The target is a copper chaperone, or possibly one domain of it. Its binding site spans a helix, a neighbouring strand and the loop between them.

Target sequence: MELLIFCTDIKSRKKVRSISPTFNKHSDIINWSVDIEDIDNVLRIEATENLSEDDVINLVQTKGFFIQPLSD

Starting antibody Fv: VH: QLQLQESGPGLVKPSETLTLTCTVSGGSLGEDFGDLVWIRQPPGKGLEWIGHIDLDGKTKYNPSLKSRVTVSVDTSKNQFSLKLNSVAATDTALYYCARVSRGFPEDGRQIWGQGTLVTVSS VL: QSALTQPASVSGSPGQSITISCTGTSSDLGDDNLVSWYQQHPGKAPELMIYKNKFRLSGVSDRFSGSKSGNTASLTISGLQAEDEADYYCSSGDFLLNDVFGGGTKLTVL

Predicted complex (target, then binder):
């Protein structure tokens, strides 16, 4: 299990709902959340070892959102 | 802690309309991202999905019930409701409401009410 | 009649493992569908145990495992305990908004 953390511009409940089906159907996403009240709109993803940061970045960018890794 | 409680009549006559209300406490429907669901279980039988509604008012219903069922939400009262028209003996069941969180903030969580028994009898 | 087929009952002794099957058509249980498993003790509401075919909800023992292959989903319970005695339902559809349920399986621990 890997924890992947990102900065995004997913800043509203409507935007969370628009990306929700993509994450909920994904077989390598165990769990996920977006903190829309955080200034960086932090996206947290619990994933299997088969999902990379680049894979998540591609999924989110395809929906038209900004995303970059949030390093520790 | 979010809790759900069903309320409504215990006995309904055939051909009448069943109305059930689910009251949410320990949280707010207007602030929670989730879907509101009705499920029933006839005595001694399995679970049957009735339908659900999201907070934008979009609904989906079990095709076998779709012509008779309406689900609605009132965020100002922290309630959502089931209306089932033209009931028959086969509608006798334990009725549950549930809330499903999908994508904000804690995915995978379901919260169920304790259930309310509705008997359809002359 | 339920769209998903489960055995009506299954039994095992404490410490054993058992598997409950859930089968359906490709439209009900195929690749586009996600399976959930519920546990229901007598007189209580169902509780979600497994979602997205194989992931345990937080707080669910790792003795419970789910899998799905083809049009068959399976719930395996290892190290059976008396408290595992309950009814178990599979369901399938969109993530946690499942349109169909199995008929239920009564697990007896001997």
């Amino acid at each position: 299990m890997e924890l992947l953390i990102f900065c995004t511009d997913i800043k509203s409940r409507k935007k969370v709902r628009s990306i929700s089906p993509t994450f909920n159907k994904h077989s390598d996403i165990i769990n996920w959340s977006v903190d829309i009240e955080d200034i960086d709109n932090v996206l947290r993803i619990e994933a299997t070892e088969n999902l990379s940061e680049d894979d998540v970045i591609n999924l989110v960018q395809t929906k038209g959102f900004f995303i970059q890794p949030l390093s520790d | 802690q979010l809790q759900l409680q069903e309320s409504g009549p215990g006995l309904v006559k055939p051909s009448e309309t069943l109305t059930l209300t689910c009251t949410v406490s320990g949280g707010s429907l207007g602030e929670d991202f989730g879907d509101l669901v009705w499920i029933r279980q006839p005595p001694g039988k399995g679970l049957e999905w009735i339908g659900h509604i999201d907070l934008d008012g979009k609904t989906k219903y079990n095709p076998s019930l779709k012509s008779r069922v309406t689900v609605s939400v009132d965020t100002s009262k922290n309630q959502f409701s089931l209306k089932l028209n033209s009931v028959a003996a086969t509608d006798t069941a334990l009725y549950y409401c549930a809330r499903v969180s999908r994508g904000f903030p804690e995915d995978g969580r379901q919260i169920w009410g304790q259930g309310t028994l509705v008997t359809v009898s002359s | 009649q339920s769209a998903l087929t489960q055995p009506a009952s299954v039994s095992g002794s404490p410490g054993q493992s058992i598997t409950i099957s859930c089968t359906g058509t490709s439209s009900d249980l195929g690749d586009d569908n996600l399976v959930s498993w519920y546990q229901q003790h007598p007189g209580k509401a169902p509780e979600l145990m497994i979602y997205k075919n194989k992931f345990r909800l937080s707080g669910v023992s790792d003795r419970f495992s789910g899998s799905k292959s083809g049009n068959t989903a399976s719930l395996t319970i290892s190290g059976l305990q008396a408290e595992d005695e309950a009814d178990y339902y599979c369901s399938s559809g969109d993530f946690l908004l499942n349109d169909v349920f199995g008929g239920g399986t009564k697990l007896t621990v001997l």

All structures and binding changes here are computed, not measured in the lab. The binder's heavy and light chains are marked HC and LC, and unmarked three-letter residues are the target's. Numbering is sequential along each chain. The parent is the best design so far.

## Trial 1

HC Gly103 and HC Pro105 graze the strand, and HC Glu106 makes no stable contact. Do HC G103Q, P105I and E106S weaken predicted binding?

Result: No, it strengthens greatly, and this becomes the parent. The pose shifts. HC Gln103 lies against Val16, Trp32 and Ser33 and hydrogen-bonds to Val34's backbone. HC Ile105 meets Ser33, while the backbones of HC Phe104 and HC Ser106 bond to Trp32 and Asn31. Pairing with the strand probably drives the gain.

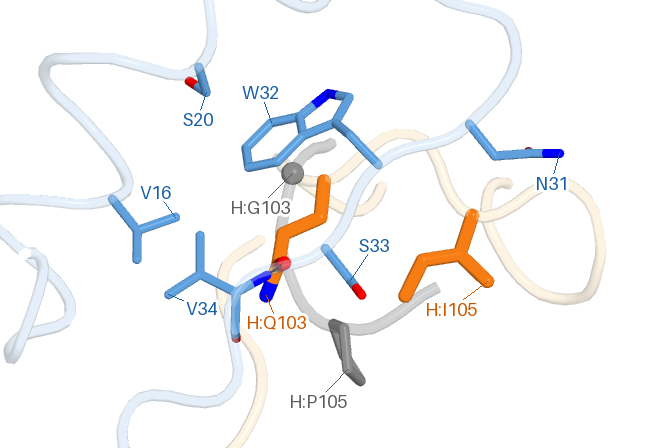
HC G103Q and P105I near Trp32 and Ser33, with old side chains gray, new ones orange and target residues blue. Here and below, any dashes link polar atoms that lie close in one sampled model; the text follows the consensus of the predictions, so the two can differ.

## Trial 2

HC Phe33 contacts Arg13 and Ile36, HC Leu55 grazes Arg13, HC Ser106 bonds to Asn31, and LC Phe55 covers Ile30 and Thr48. With HC F33Q, L55W and S106T plus LC F55W, do we lose affinity?

Result: Yes, predicted affinity falls sharply. Both tryptophans make contact, but HC Gln33 and HC Thr106 disengage, which may loosen two loops at once.

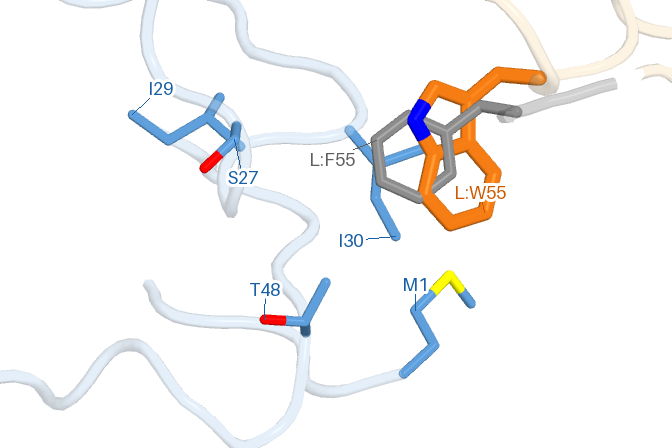
LC F55W near Ile30 and Thr48.

## Trial 3

HC Asp32 grazes Arg13, HC Arg102 contacts Arg17 and Asn24, and HC Ser101 and LC Asp94 lack stable partners. Do HC D32G, S101D and R102L plus LC D94L affect binding at all?

Result: Yes, they strengthen predicted binding and are carried forward. HC Gly32's backbone bonds to Arg13, and LC Leu94 rests against Asn24 and Lys25. HC Leu102 keeps the old contacts, plausibly without the charge repulsion from Arg17.

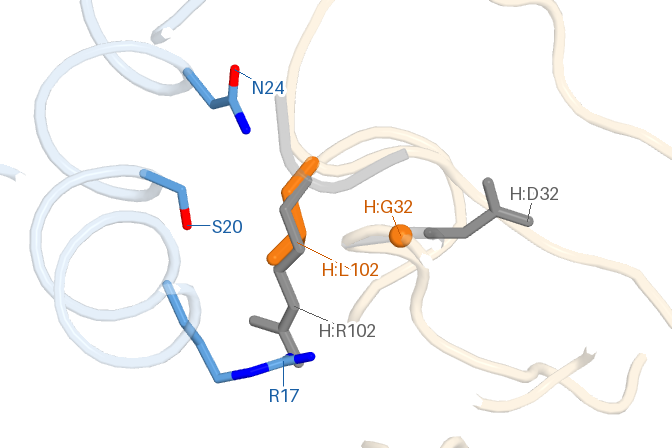
HC R102L and D32G, with Arg17, Ser20 and Asn24.

## Trial 4

HC Gly30 has no lasting contact, while HC Phe33 touches Arg13, Val16 and Ile36. Are HC G30E and F33I a help, a hindrance or neither?

Result: A predicted help, giving a new parent. HC Ile33 lies against Arg13, Val16 and Arg17, and the backbones of HC Glu30 and HC Gly34 bond to those arginines. A smaller hydrophobe and an added negative charge may suit this basic helix.

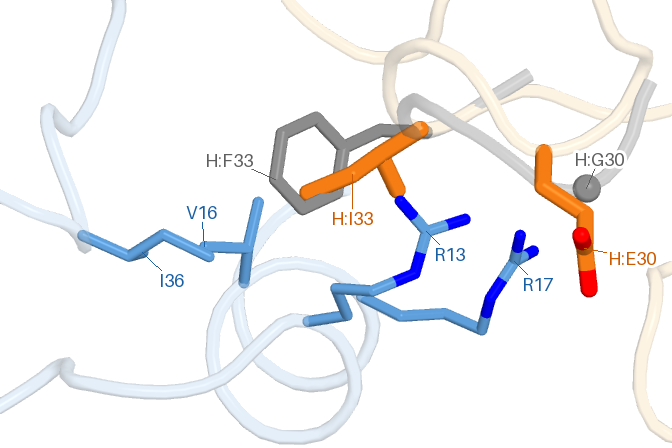
HC F33I and G30E near Arg13, Val16 and Arg17.

## Trial 5

HC Leu102 touches Arg17, Ser20 and Asn24, and HC Ile105 touches Ile30 and Asn31. LC Leu34 and LC Leu94 both meet Lys25. Would HC L102H and I105V with LC L34I and L94Q bind more poorly than the parent?

Result: Yes, predicted binding is much poorer. HC His102 adds a bond to Ser20, but HC Val105 and LC Gln94 hardly reach the target. Lost hydrophobic packing probably outweighs the new bond.

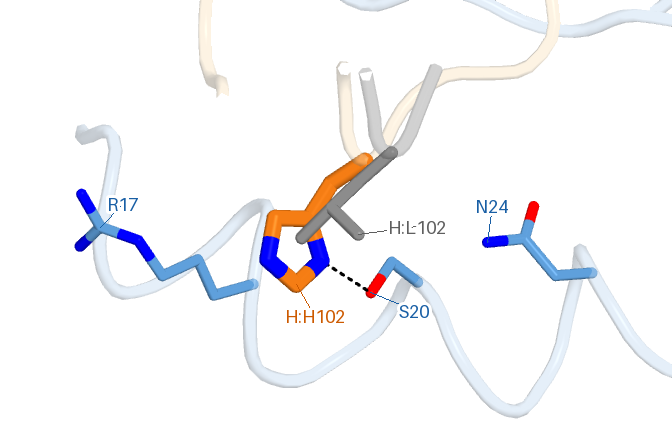
HC L102H near Arg17, Ser20 and Asn24.

## Trial 6

HC Gly34 bonds to Arg17, HC Phe104 pairs backbones with Trp32, and LC Leu94 meets Asn24 and Lys25. Do HC G34A and F104E plus LC L94E cost affinity?

Result: No, predicted affinity is about the same, and the parent stays. Both HC positions keep their backbone bonds, and LC Glu94 still touches Lys25. At HC 104, the backbone seems to matter more than the ring.

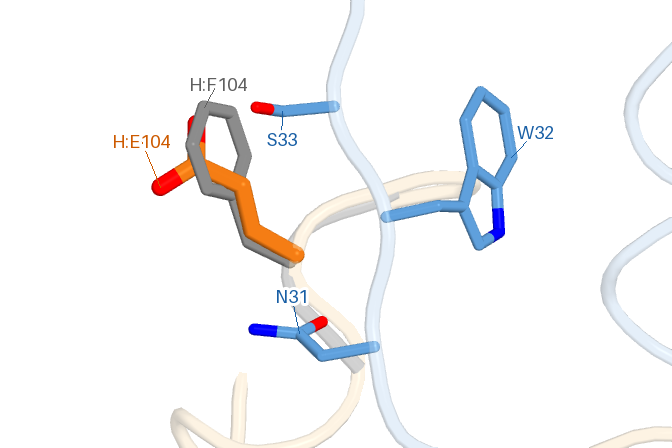
HC F104E near Asn31, Trp32 and Ser33.

## Trial 7

HC Leu102 contacts the helix, HC Gln103 the strand, and LC Phe55 Ile30 and Thr48. LC Lys52 bonds to the backbones of Phe23, His26 and Ile29. Do HC L102P and Q103T with LC K52M and F55L change binding?

Result: Yes, predicted binding weakens greatly. No reliable pose emerges, so explanations are tentative: methionine cannot replace lysine's hydrogen bonds, and proline may distort the HC loop.

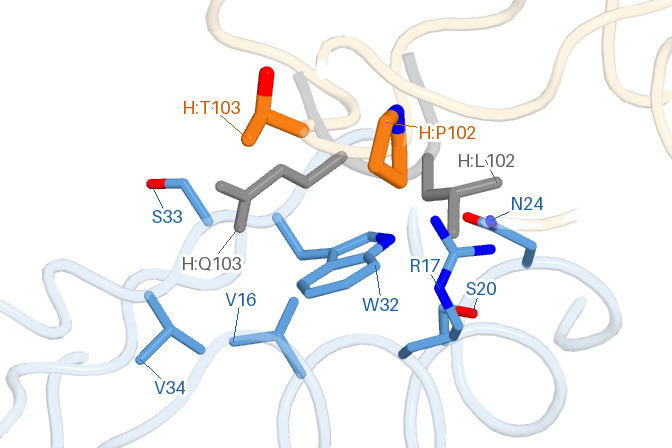
HC Q103T and L102P, laid onto the parent's pose near Ser20 and Trp32.

## Trial 8

HC Gln103 and HC Phe104 hold Trp32 and Ser33, and the former bonds to Val34. What is your verdict on HC Q103Y and F104G?

Result: A large predicted hindrance. HC Tyr103 packs broadly and keeps the Val34 bond, but HC Gly104 loses its pairing with Trp32. Since glutamate is tolerated there, glycine's flexibility may be responsible, though tyrosine's bulk could contribute.

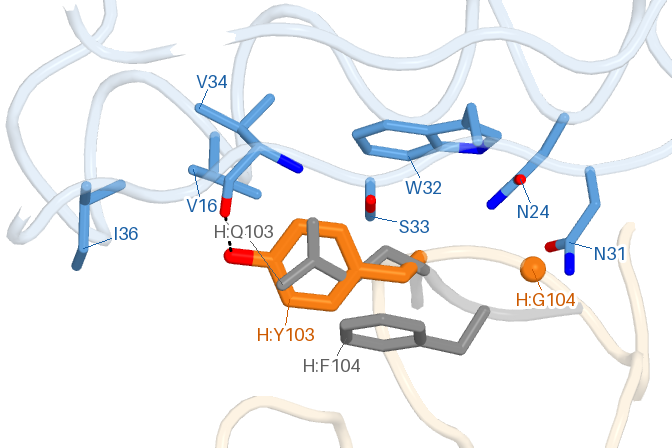
HC Q103Y and F104G near Trp32, Ser33 and Val34.

## Trial 9

HC Leu55 brushes Arg13, HC Ile105 meets Ile30 and Asn31, and LC Lys52 bonds to backbone around the helix's end. A colleague expects HC L55Q and I105Y plus LC K52P to weaken binding; do you agree?

Result: Yes, predicted binding is far weaker, with no dependable pose to interpret. Losing lysine's amino group, which suits backbone carbonyls, is again a plausible cause.

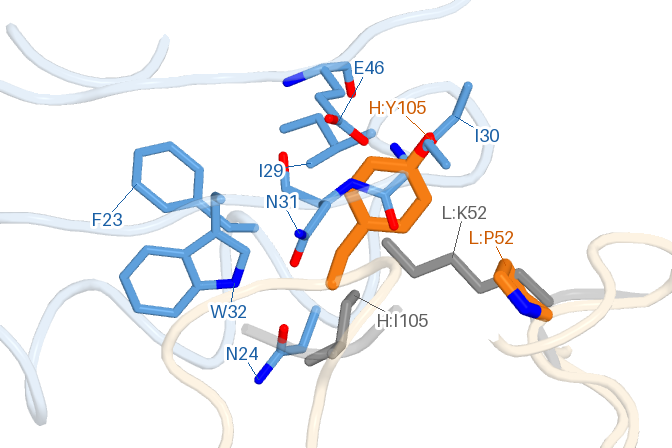
HC I105Y and LC K52P, laid onto the parent's pose near Phe23, Ile30 and Asn31.

## Trial 10

HC Leu102 lies against Arg17 and Ser20, and LC Phe95 against Asn24. If we make HC L102N and LC F95N, do we lose affinity?

Result: Yes, computed affinity drops steeply. Neither asparagine makes firm contact, and HC Asp35 loses its salt bridge to Arg17, although HC Asp56 gains one. Small polar groups probably cover the helix poorly.

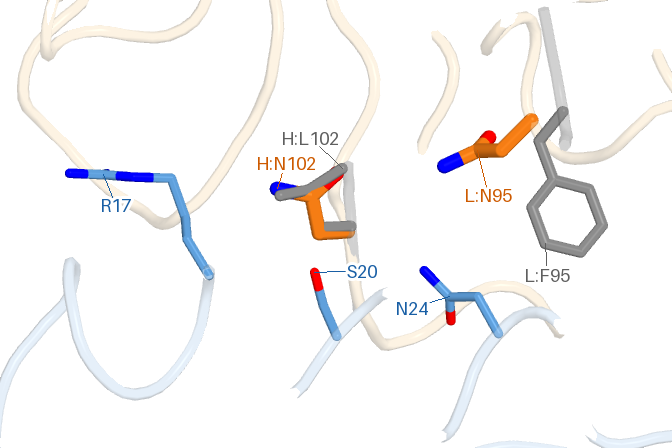
HC L102N and LC F95N near Arg17, Ser20 and Asn24.

## Trial 11

HC Leu102 covers Arg17 and Ser20, while LC Phe55 spans Ile30 and Thr48. Do HC L102W and LC F55A make any difference?

Result: Yes, modelled binding is much weaker. HC Trp102 loses Arg17, and LC Ala55 loses Thr48. The first may be too bulky and the second too short.

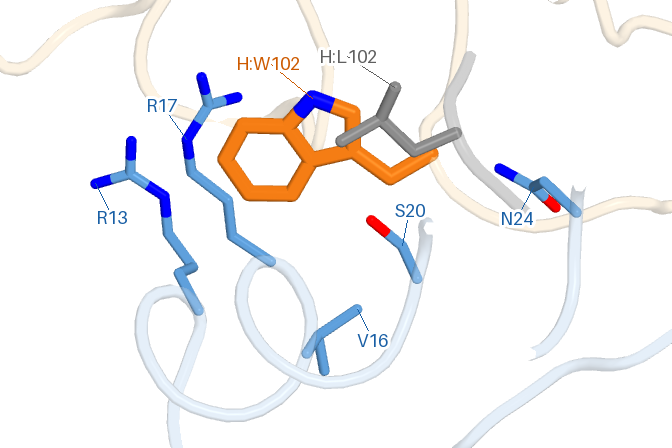
HC L102W near Arg17, Ser20 and Asn24.

## Trial 12

HC Gln103 bonds to Val34, HC Ser106 bonds to Asn31, and LC Leu34 touches Lys25. Do HC Q103I and S106G plus LC L34Y help, hinder or do neither?

Result: They greatly hinder predicted binding. LC Tyr34 gains bonds to the backbones of Lys25 and Ser27, but both HC positions lose their hydrogen bonds. The strand apparently needs polar partners as well as packing.

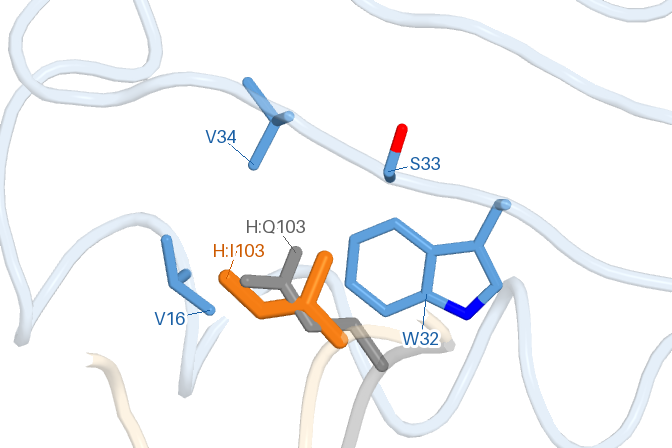
HC Q103I near Trp32, Ser33 and Val34.

## Trial 13

HC Gly34 bonds to Arg17, HC Phe104 pairs with Trp32, and LC Leu34 meets Lys25. Is binding poorer with HC G34Y and F104T plus LC L34D?

Result: Yes, it is predicted to be far poorer. HC Thr104 replaces backbone pairing with side-chain bonds, while HC Tyr34 and LC Asp34 only skim the helix. Any of these changes could contribute.

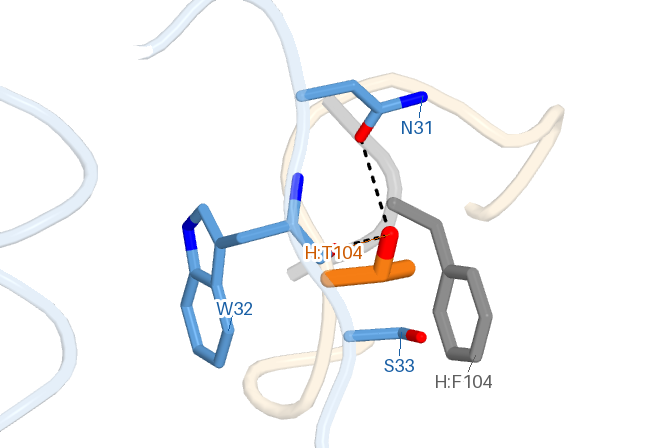
HC F104T near Asn31, Trp32 and Ser33.

## Trial 14

HC Asp54 touches Arg17, and HC Ile105 holds Ile30 and Asn31. Does affinity fall with HC D54S and I105Q?

Result: Yes, predicted affinity falls. HC Ser54 still touches Arg17, but HC Gln105 merely brushes the strand, suggesting that isoleucine's hydrophobic shape fits better.

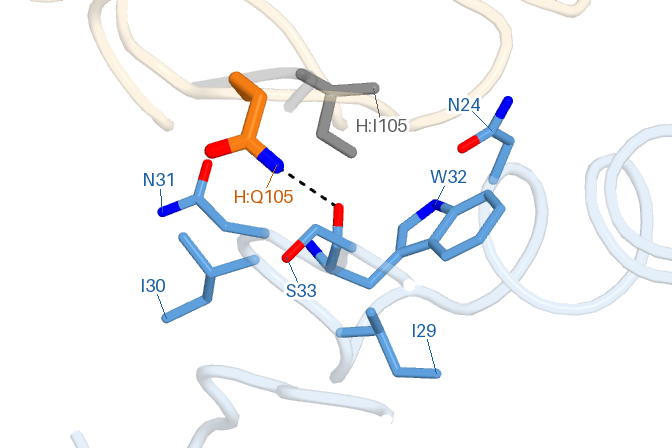
HC I105Q near Ile30 and Asn31.

## Trial 15

HC Leu102 contacts Arg17 and Ser20, HC Gln103 spans Trp32 to Val34, and LC Tyr51 bonds to Ile30's backbone. Are HC L102E and Q103S plus LC Y51W a help, a hindrance or neither?

Result: A large predicted hindrance. LC Trp51 keeps its bond, but HC Glu102 only bonds to Ser20, and HC Ser103 retains just Trp32. Reduced contact with both helix and strand is the likely cause.

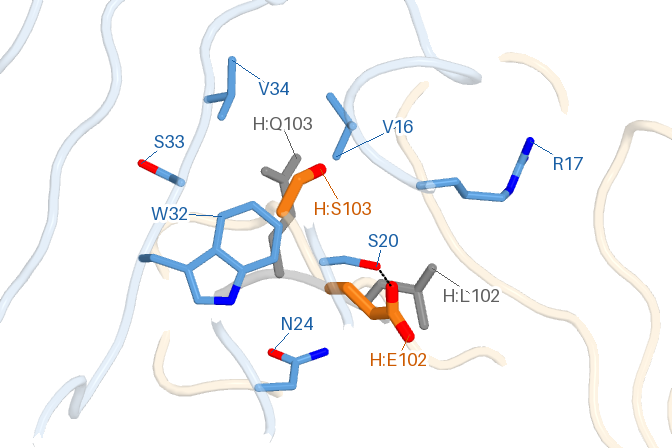
HC L102E and Q103S near Arg17, Ser20 and Trp32.

## What the target wants

The best design comes from trial 4 and is predicted to bind far better than the start. It carries HC G30E, D32G, F33I, S101D, R102L, G103Q, P105I and E106S, plus LC D94L.

Final sequence: VH: QLQLQESGPGLVKPSETLTLTCTVSGGSLEEGIGDLVWIRQPPGKGLEWIGHIDLDGKTKYNPSLKSRVTVSVDTSKNQFSLKLNSVAATDTALYYCARVDLQFISDGRQIWGQGTLVTVSS VL: QSALTQPASVSGSPGQSITISCTGTSSDLGDDNLVSWYQQHPGKAPELMIYKNKFRLSGVSDRFSGSKSGNTASLTISGLQAEDEADYYCSSGLFLLNDVFGGGTKLTVL

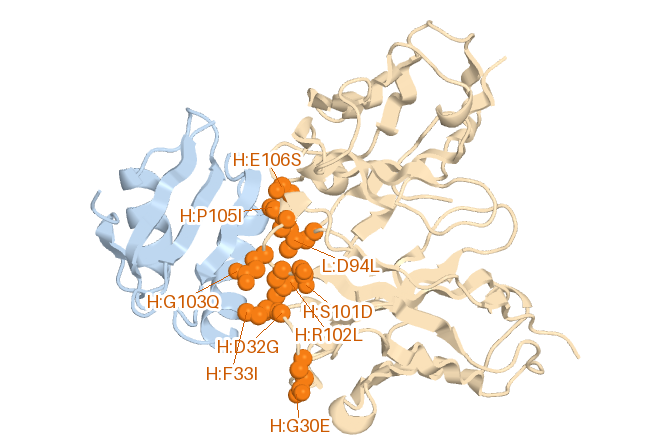
The final complex, with the target pale blue, the binder pale orange and mutated side chains as orange spheres.

Mutations come in groups here, so individual preferences are inferences. Along the strand, the predictions favor hydrogen-bonding glutamine at HC 103 and serine at HC 106, isoleucine at HC 105, and a residue at HC 104 that preserves backbone pairing, such as phenylalanine or glutamate.

Along the helix, they favor medium-sized aliphatic side chains at HC 33 and HC 102, acidic residues near the arginines, and hydrophobic LC contacts around Asn24. Around the connecting loop, they favor lysine at LC 52 and an aromatic ring at LC 55.

They disfavor replacing that lysine, putting polar or very bulky residues at HC 102, and introducing glycine at HC 104 or HC 106.